# A nanobody against a Tsi6 domain-containing protein

Our target is a Tsi6 domain-containing protein from Polyangiaceae.

Target sequence: MARPLIASREEFFRMLAETSAELDDLVKREPTHPCWRGIQEQLRAMTFWSAQGDPTPEQQGRINIGLIVVRELEPAETPELADLNSRLHLLNYAWRYWPPGK

Starting nanobody, numbered sequentially along its chain: QVQLVESGGGSAQPGGSLRLSCAVSGSTSNIIVMGWFRQAPGKQRELVARIFRGATYINYADSVKGRFTISRDNGWNTVYLQSNSLKPEDSAVYYCNVLGVDRESLEGEDYWGQGTQVTVSS

Predicted starting complex, target first:
């Protein structure tokens, strides 16, 4: 069965860009937070690699945002952070099971 | 395990409305996003709307924006799709879908309902 939760490269890119912008703001507002900069860097890497085409298995293995969320960011303190955590999980999932098969 | 039961499908006239419901039961703590997909005969299944766990981030397909509204109750027990201003091209089987992430393995598990038919007369 296809995994249609992110249905296209364009949808992935849109969600990634929105989430990355949110992380940029979080790093600015909370520069000493133990997780935001690390997550920001991984989102930026995903942006760069997905713009180049399909990620390689090595590039897929370099992303562990899901683990950071589970270990450090759950439970979320607000509905907005809960949705951020869920988007991070969805992006991590899409990256791990990169579906834009050709 | 998560179980999904859709209801609310049926026939409508153009310009009419239907409210779809999806009852969600079982182990819901791992759920991160819930949504509705649809599939018309001969077409690929497509996203209609989805709502993330905190209910502050929602996505709609362009074809339904302004006409359809997704919502959920506070317990994640029911997700709704209010489908207004229906058109014949909205005719499809509508599937409720949830994605969960196992917190231990980080594996994703998606669950699908059996589907409910929406038919809008031409």
């Amino acid at each position: 069965m296809a995994r249609p939760l992110i249905a296209s490269r364009e949808e992935f890119f849109r969600m990634l860009a929105e989430t990355s912008a949110e992380l940029d703001d979080l790093v600015k507002r909370e520069p000493t937070h133990p997780c935001w900069r690390g997550i920001q860097e991984q989102l930026r890497a995903m942006t760069f690699w997905s713009a180049q085409g399909d990620p390689t298995p090595e590039q897929q293995g370099r992303i562990n945002i899901g683990l950071i969320v589970v270990r450090e960011l759950e439970p979320a303190e607000t509905p907005e952070l809960a949705d951020l955590n869920s988007r991070l999980h969805l992006l991590n999932y899409a990256w791990r099971y990169w579906p834009p098969g050709k | 395990q998560v179980q999904l039961v859709e209801s609310g499908g049926g026939s409508a006239q153009p310009g009419g409305s239907l409210r779809l419901s999806c009852a969600v039961s079982g182990s819901t703590s791992n759920i991160i996003v819930m949504g509705w997909f649809r599939q018309a005969p001969g077409k690929q299944r497509e996203l209609v709307a989805r709502i993330f766990r905190g209910a502050t981030y929602i996505n709609y397909a362009d074809s339904v924006k302004g006409r359809f509204t997704i919502s959920r109750d506070n317990g994640w027990n029911t997700v709704y799709l209010q489908s207004n201003s229906l058109k014949p091209e909205d005719s499809a089987v509508y599937y409720c879908n949830v994605l969960g992430v196992d917190r231990e393995s980080l594996e994703g598990e998606d669950y699908w309902g059996q589907g409910t038919q929406v038919t809008v007369s031409s």

Nothing here is measured in a lab: every structure and every effect is a computer prediction.

## 1. Tyr57→Ile

We begin in the binder's CDR2, where the predicted effect of Tyr57→Ile on binding is negative. Both residues touch the target's Asp83 and Arg87, but only tyrosine hydrogen-bonds to its Glu18. Losing that hydroxyl may be the cost, though neighbouring contacts with the target's Met15 and Asp83 also go. The starting design remains the running best.

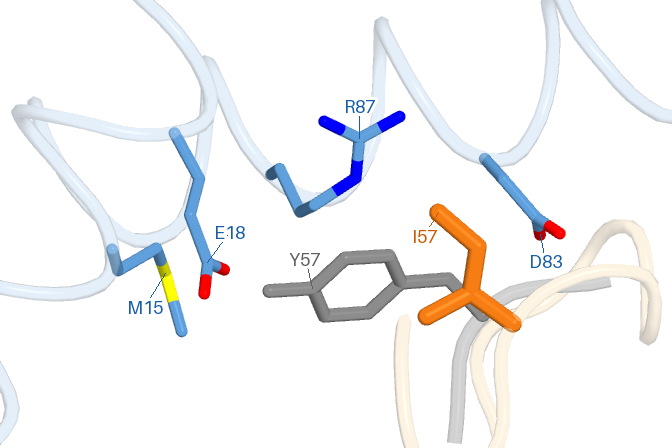
Tyr57→Ile, with the old side chain gray, the new one orange, and target residues Met15, Glu18, Asp83 and Arg87 blue. Only one of the repeated predictions is pictured each time, with dashes for its possible hydrogen bonds; only those that persist from model to model count as bonds in the text.

## 2. Ser105→Asp

Put Ser105→Asp into CDR3, and the target is expected to find an unchanged partner. Serine has no lasting contact, and aspartate only grazes the target's Arg96. Opposite charges could pair, but no salt bridge forms, and we keep serine.

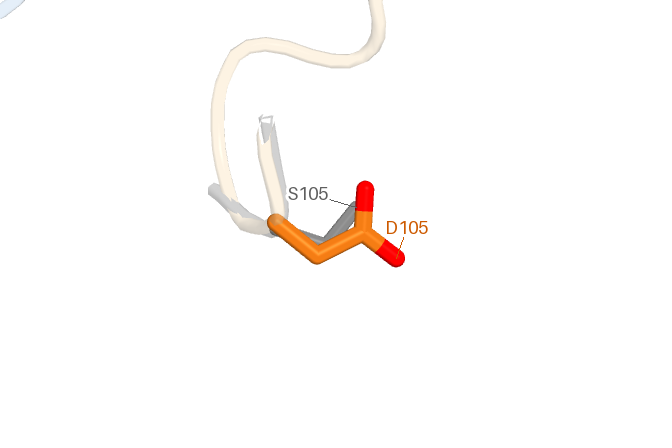
Ser105→Asp, with no target residue close enough to be drawn.

## 3. Phe52→Ala

Phe52→Ala, in CDR2, seems to hurt predicted binding. The ring lies against the target's Met15, Asp83, Ser86, Arg87 and Leu90, while alanine reaches only Asp83. CDR3 also loses contacts with the target's Tyr93 and Arg96. In this design, the lost packing apparently goes unreplaced, so phenylalanine stays.

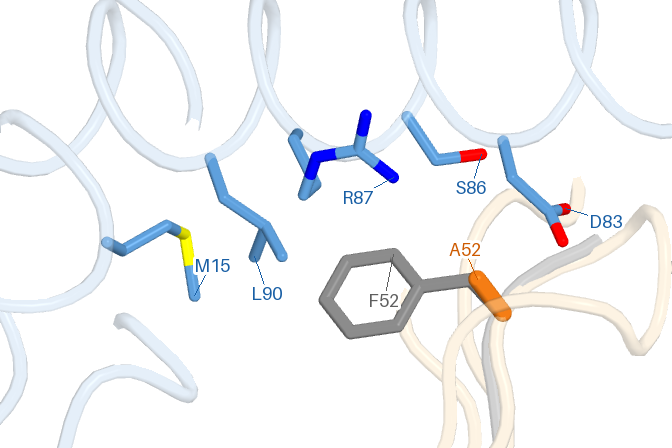
Phe52→Ala with target residues Met15, Asp83, Ser86, Arg87 and Leu90.

## 4. Gly108→Ala

For Gly108→Ala, in CDR3, the computed effect on binding is favorable. Glycine only brushes the target's Arg3, Tyr93 and Tyr97; alanine settles against Tyr93. The binder's Arg50 and Leu99 also gain the target's Leu90, although its Arg103 and Leu106 give up some contacts. A methyl group resting on an aromatic ring plausibly helps seat the loop. This becomes the running best.

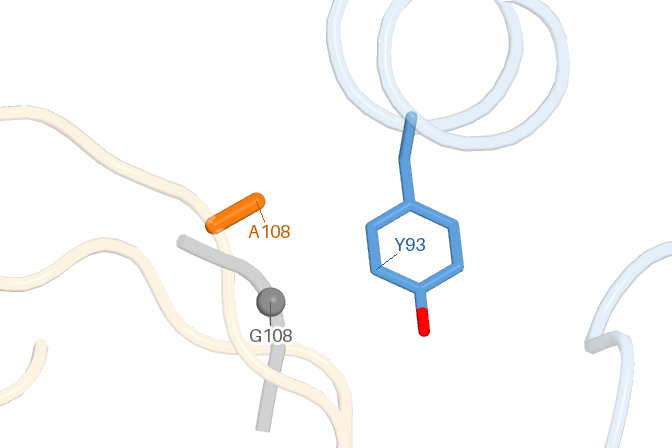
Gly108→Ala with target residue Tyr93.

## 5. Phe52→Trp

Basically, Phe52→Trp pushes predicted binding sharply downward. Phenylalanine fits among the target's Met15, Asp83, Ser86, Arg87 and Leu90, but with tryptophan the binder cannot be placed reliably. The larger ring may not fit, though we have no trustworthy contacts to check. We leave it behind.

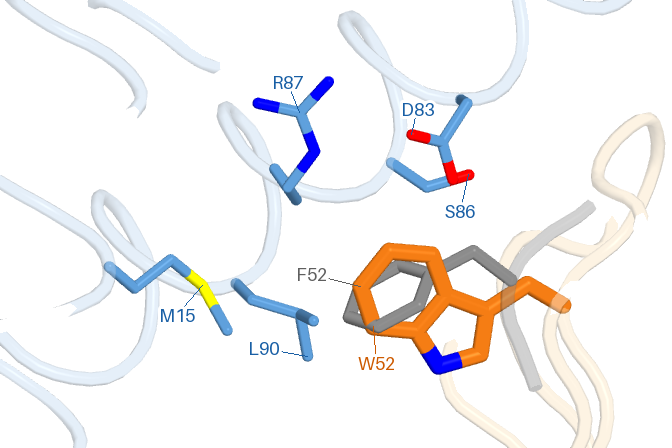
Phe52→Trp with target residues Met15, Asp83, Ser86, Arg87 and Leu90.

## 6. Leu106→Gly

The modelled effect of Leu106→Gly on binding is positive. This CDR3 leucine rests on the target's Leu67 and Val70, which glycine merely skims. Meanwhile, the binder's Glu107 gains a hydrogen bond to the target's Asn92, and its Trp112 loses the target's Leu5. Perhaps glycine's flexibility lets the loop settle in a way that outweighs the lost packing. We carry it forward alongside Ala108.

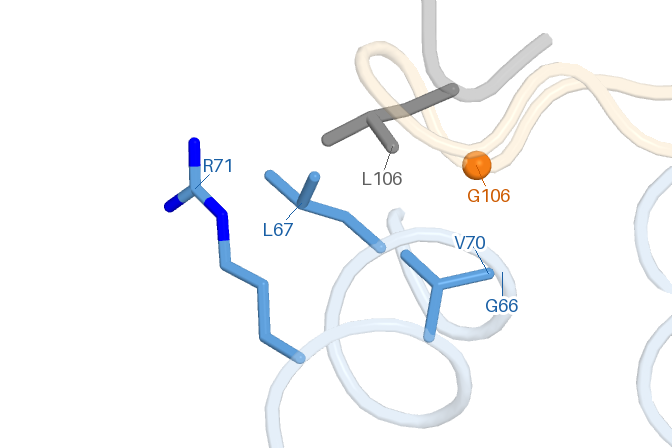
Leu106→Gly with target residues Gly66, Leu67, Val70 and Arg71.

## 7. Gly54→Phe

With Gly54→Phe in CDR2, the target is predicted to meet a looser partner. Glycine's backbone hydrogen-bonds to the target's Asp83; phenylalanine loses that bond and hardly reaches the target's Ala82. The binder's Ile32 also lets go of Ser86 on the target, and its Phe52 leaves Asp83. The loop may need a backbone shape that glycine adopts easily, and glycine stays.

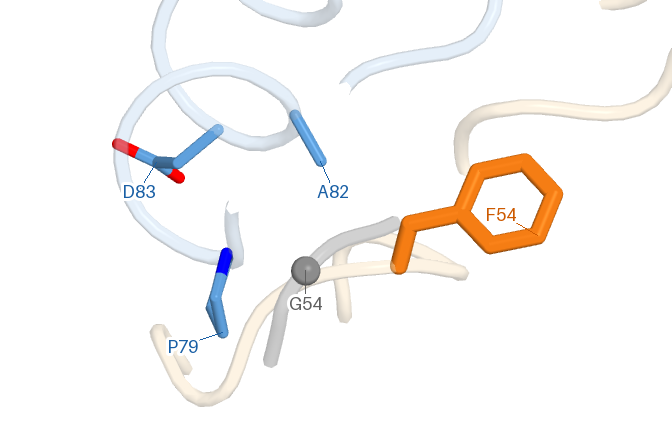
Gly54→Phe with target residues Pro79, Ala82 and Asp83.

## 8. Asp110→Ser

Asp110→Ser, in CDR3, seems not to matter for predicted binding. Aspartate both touches and hydrogen-bonds to the target's Tyr93, while serine keeps only the touch. That bond apparently adds little, perhaps because water competes for it. The running best is unchanged.

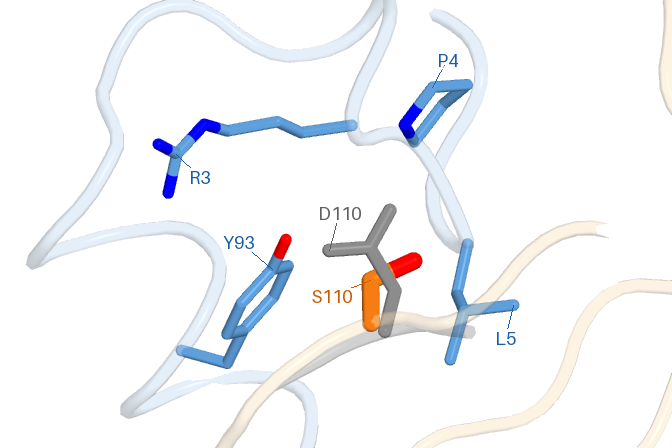
Asp110→Ser with target residues Arg3, Pro4, Leu5 and Tyr93.

## 9. Gly54→Tyr

The computed effect of Gly54→Tyr on binding is unfavorable. Tyrosine does lie against the target's Ala82, and the binder's Phe37 picks up the target's Pro4. But the backbone bond to Asp83 goes, and the binder's Ile32 and Phe52 suffer the same losses as with phenylalanine. Both rings appear to disturb the same arrangement, so we keep glycine.

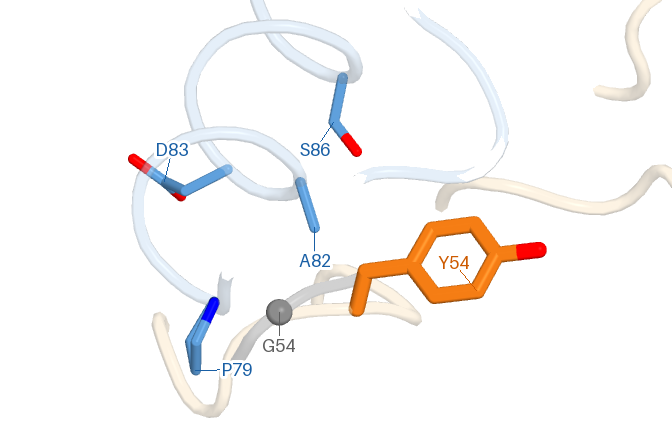
Gly54→Tyr with target residues Pro79, Ala82, Asp83 and Ser86.

## 10. Phe52→Ala

Phe52→Ala, now in a binder carrying Gly106 and Ala108, leaves predicted binding about where it is. Alanine gives up the target's Ser86, Arg87 and Leu90, and the binder's Tyr57 loses its bond to the target's Glu18. This time, however, the ring has no Met15 contact to lose, and the binder's Val33 takes up Leu90, which may compensate. Notice that a mutation's cost can depend on the rest of the design. With no gain, Phe52 stays.

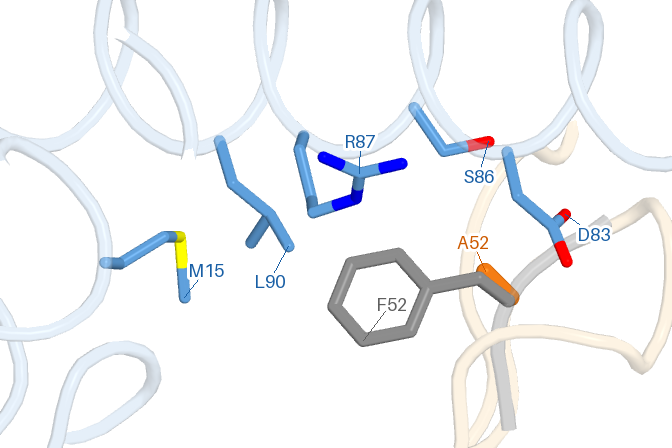
Phe52→Ala with target residues Met15, Asp83, Ser86, Arg87 and Leu90.

## 11. Ala108→Ile

Ala108→Ile pushes modelled binding downward. Alanine touches just the target's Tyr93, whereas isoleucine adds Leu5, His89 and Leu90. Despite some gains elsewhere, the binder's Phe37 loses Leu5, its Leu99 loses Leu90, and its Ile32 loses the backbone bond to the target's Ser86. The branched side chain may be taking space its neighbours use. We keep alanine.

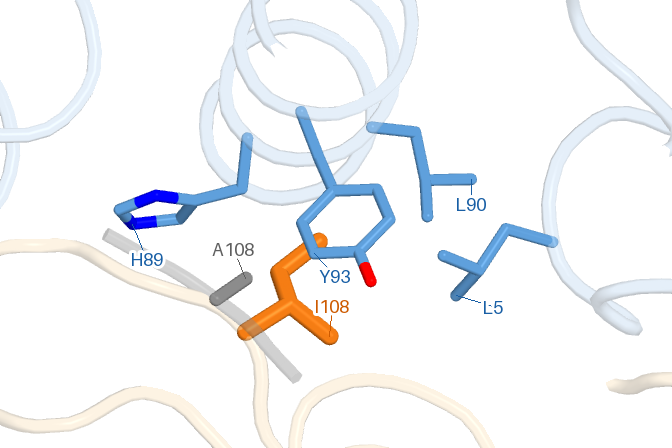
Ala108→Ile with target residues Leu5, His89, Leu90 and Tyr93.

## 12. Ala55→Lys

The predicted effect of Ala55→Lys on binding is neutral. Either residue at this CDR2 position hydrogen-bonds to the target's Asp83 through its backbone. Lysine's charge finds no partner, suggesting that the side chain faces solvent. The running best stands.

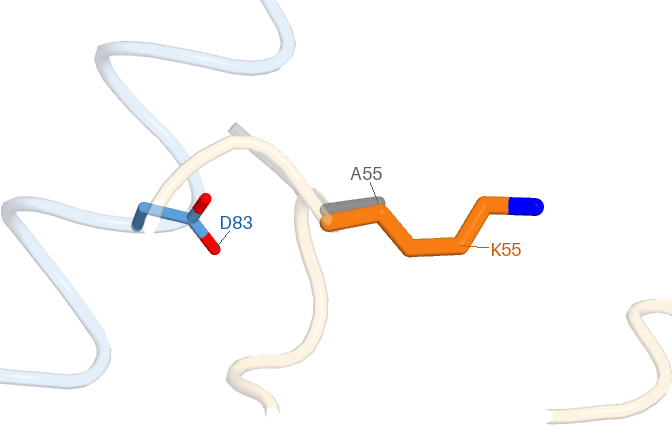
Ala55→Lys with target residue Asp83.

## 13. Ala108→Tyr

Introduce Ala108→Tyr, and the target is expected to hold the binder about as tightly as before. Tyrosine keeps alanine's contact with the target's Tyr93, adds Asn92 and Arg96, and hydrogen-bonds to His89. Other contacts appear too, while the binder's Glu107 loses its bond to Asn92. Unlike isoleucine, tyrosine stays off Leu5 and Leu90, so direction may matter more than size. The extra contacts bring no clear advantage, and alanine remains.

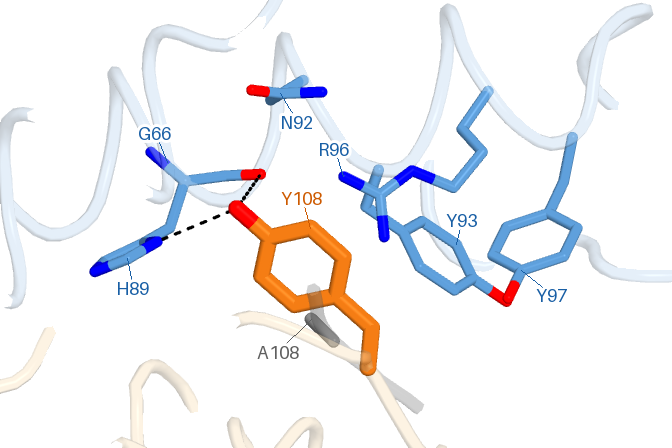
Ala108→Tyr with target residues Gly66, His89, Asn92, Tyr93, Arg96 and Tyr97.

## 14. Ile32→Val

Ile32→Val, in CDR1, seems to help predicted binding. Both residues lie against the target's Ser86 and His89 and make a backbone bond to Ser86, so the local contacts don't explain it. Elsewhere, the binder's Glu109 gains a salt bridge to the target's Arg3 and a hydrogen bond to its Tyr97, and the binder's Phe37 reaches Pro4. The shorter side chain may allow better seating overall. Val32 joins the running best.

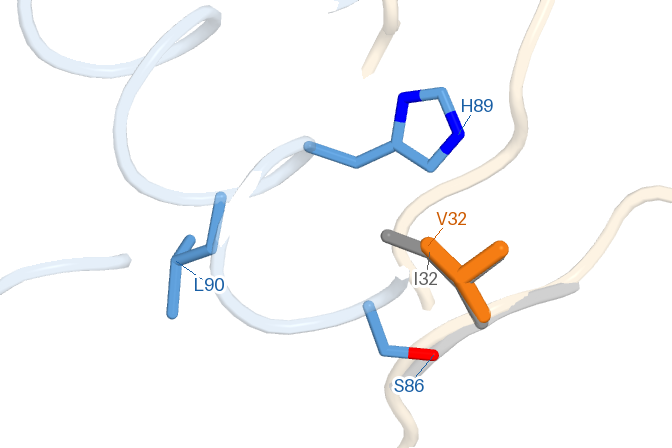
Ile32→Val with target residues Ser86, His89 and Leu90.

## 15. Ala55→Asn

Ala55→Asn comes out with no appreciable effect on computed binding. The backbone bond to the target's Asp83 survives and the amide adds nothing, while the binder's Glu109 loses its salt bridge to the target's Arg3. As with lysine, the backbone seems to do the work here. We keep alanine.

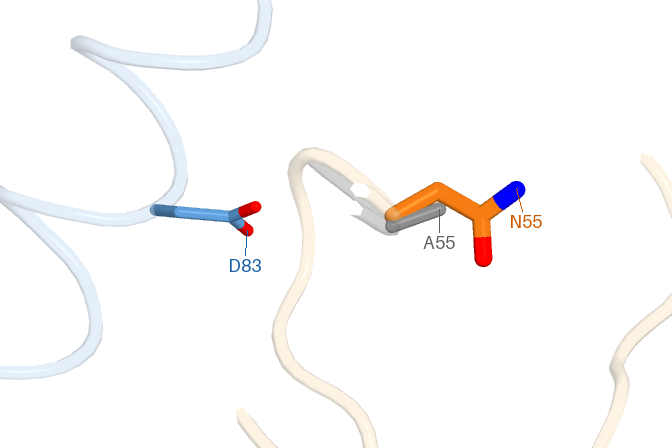
Ala55→Asn with target residue Asp83.

## 16. Leu99→Tyr

Leu99→Tyr, in CDR3, drives predicted binding far down. Leucine nestles among the target's Leu5, Leu90 and Tyr93; tyrosine loses Tyr93, and the whole binder shifts. Its Val32 loses the bond to the target's Ser86 and the contact with His89, and its Phe37 leaves Pro4. This hydrophobic patch probably lacks room for a long, rigid ring with a polar tip. Leucine stays.

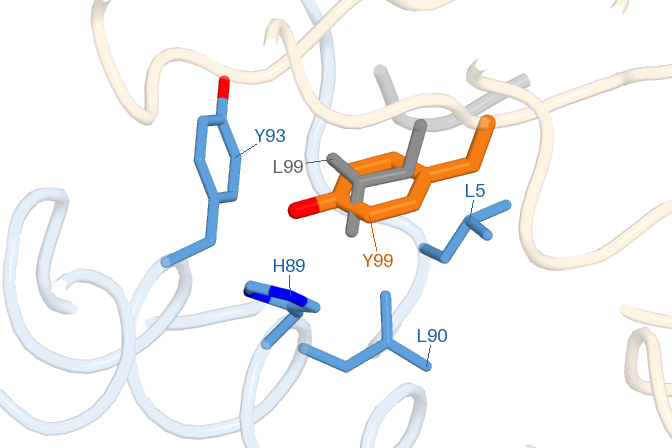
Leu99→Tyr with target residues Leu5, His89, Leu90 and Tyr93.

## What this target wants

The best design combines Ile32→Val, Leu106→Gly and Gly108→Ala. Its interface is modelled with confidence, and its predicted binding is far better than at the start.

Final sequence: QVQLVESGGGSAQPGGSLRLSCAVSGSTSNIVVMGWFRQAPGKQRELVARIFRGATYINYADSVKGRFTISRDNGWNTVYLQSNSLKPEDSAVYYCNVLGVDRESGEAEDYWGQGTQVTVSS

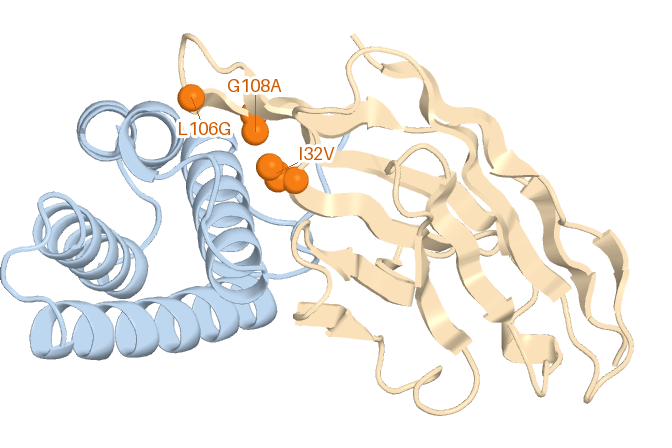
The final complex, with the target pale blue, the binder pale orange, and side chains that differ from the start as orange spheres.

The predictions favor a CDR2 whose backbone, from Arg53 through Tyr57, hydrogen-bonds to the target's Asp83. They prefer glycine at binder position 54 and tyrosine at 57, within reach of the target's Glu18, while 55 tolerates both substitutions tried. Phenylalanine suits 52, though alanine matches it in one setting.

Around the target's Leu5, His89, Leu90 and Tyr93, they favor modest hydrophobic side chains on the binder: Val32, Leu99 and Ala108, with a flexible Gly106 in the CDR3 loop. The binder's framework Phe37 and Trp112 cover the target's Pro4 and Leu5. Salt bridges join the binder's Arg50, Arg103, Glu107 and Glu109 to the target's Glu11, Glu74, Arg96 and Arg3, respectively, though none of these supporting residues is mutated here.

In the binder, the predictions argue most strongly against tryptophan at 52 and tyrosine at 99, and also against aromatic rings at 54 and isoleucine at 57 or 108. Every mutation we keep puts in a small residue, and extra contacts alone do not assure better predicted binding.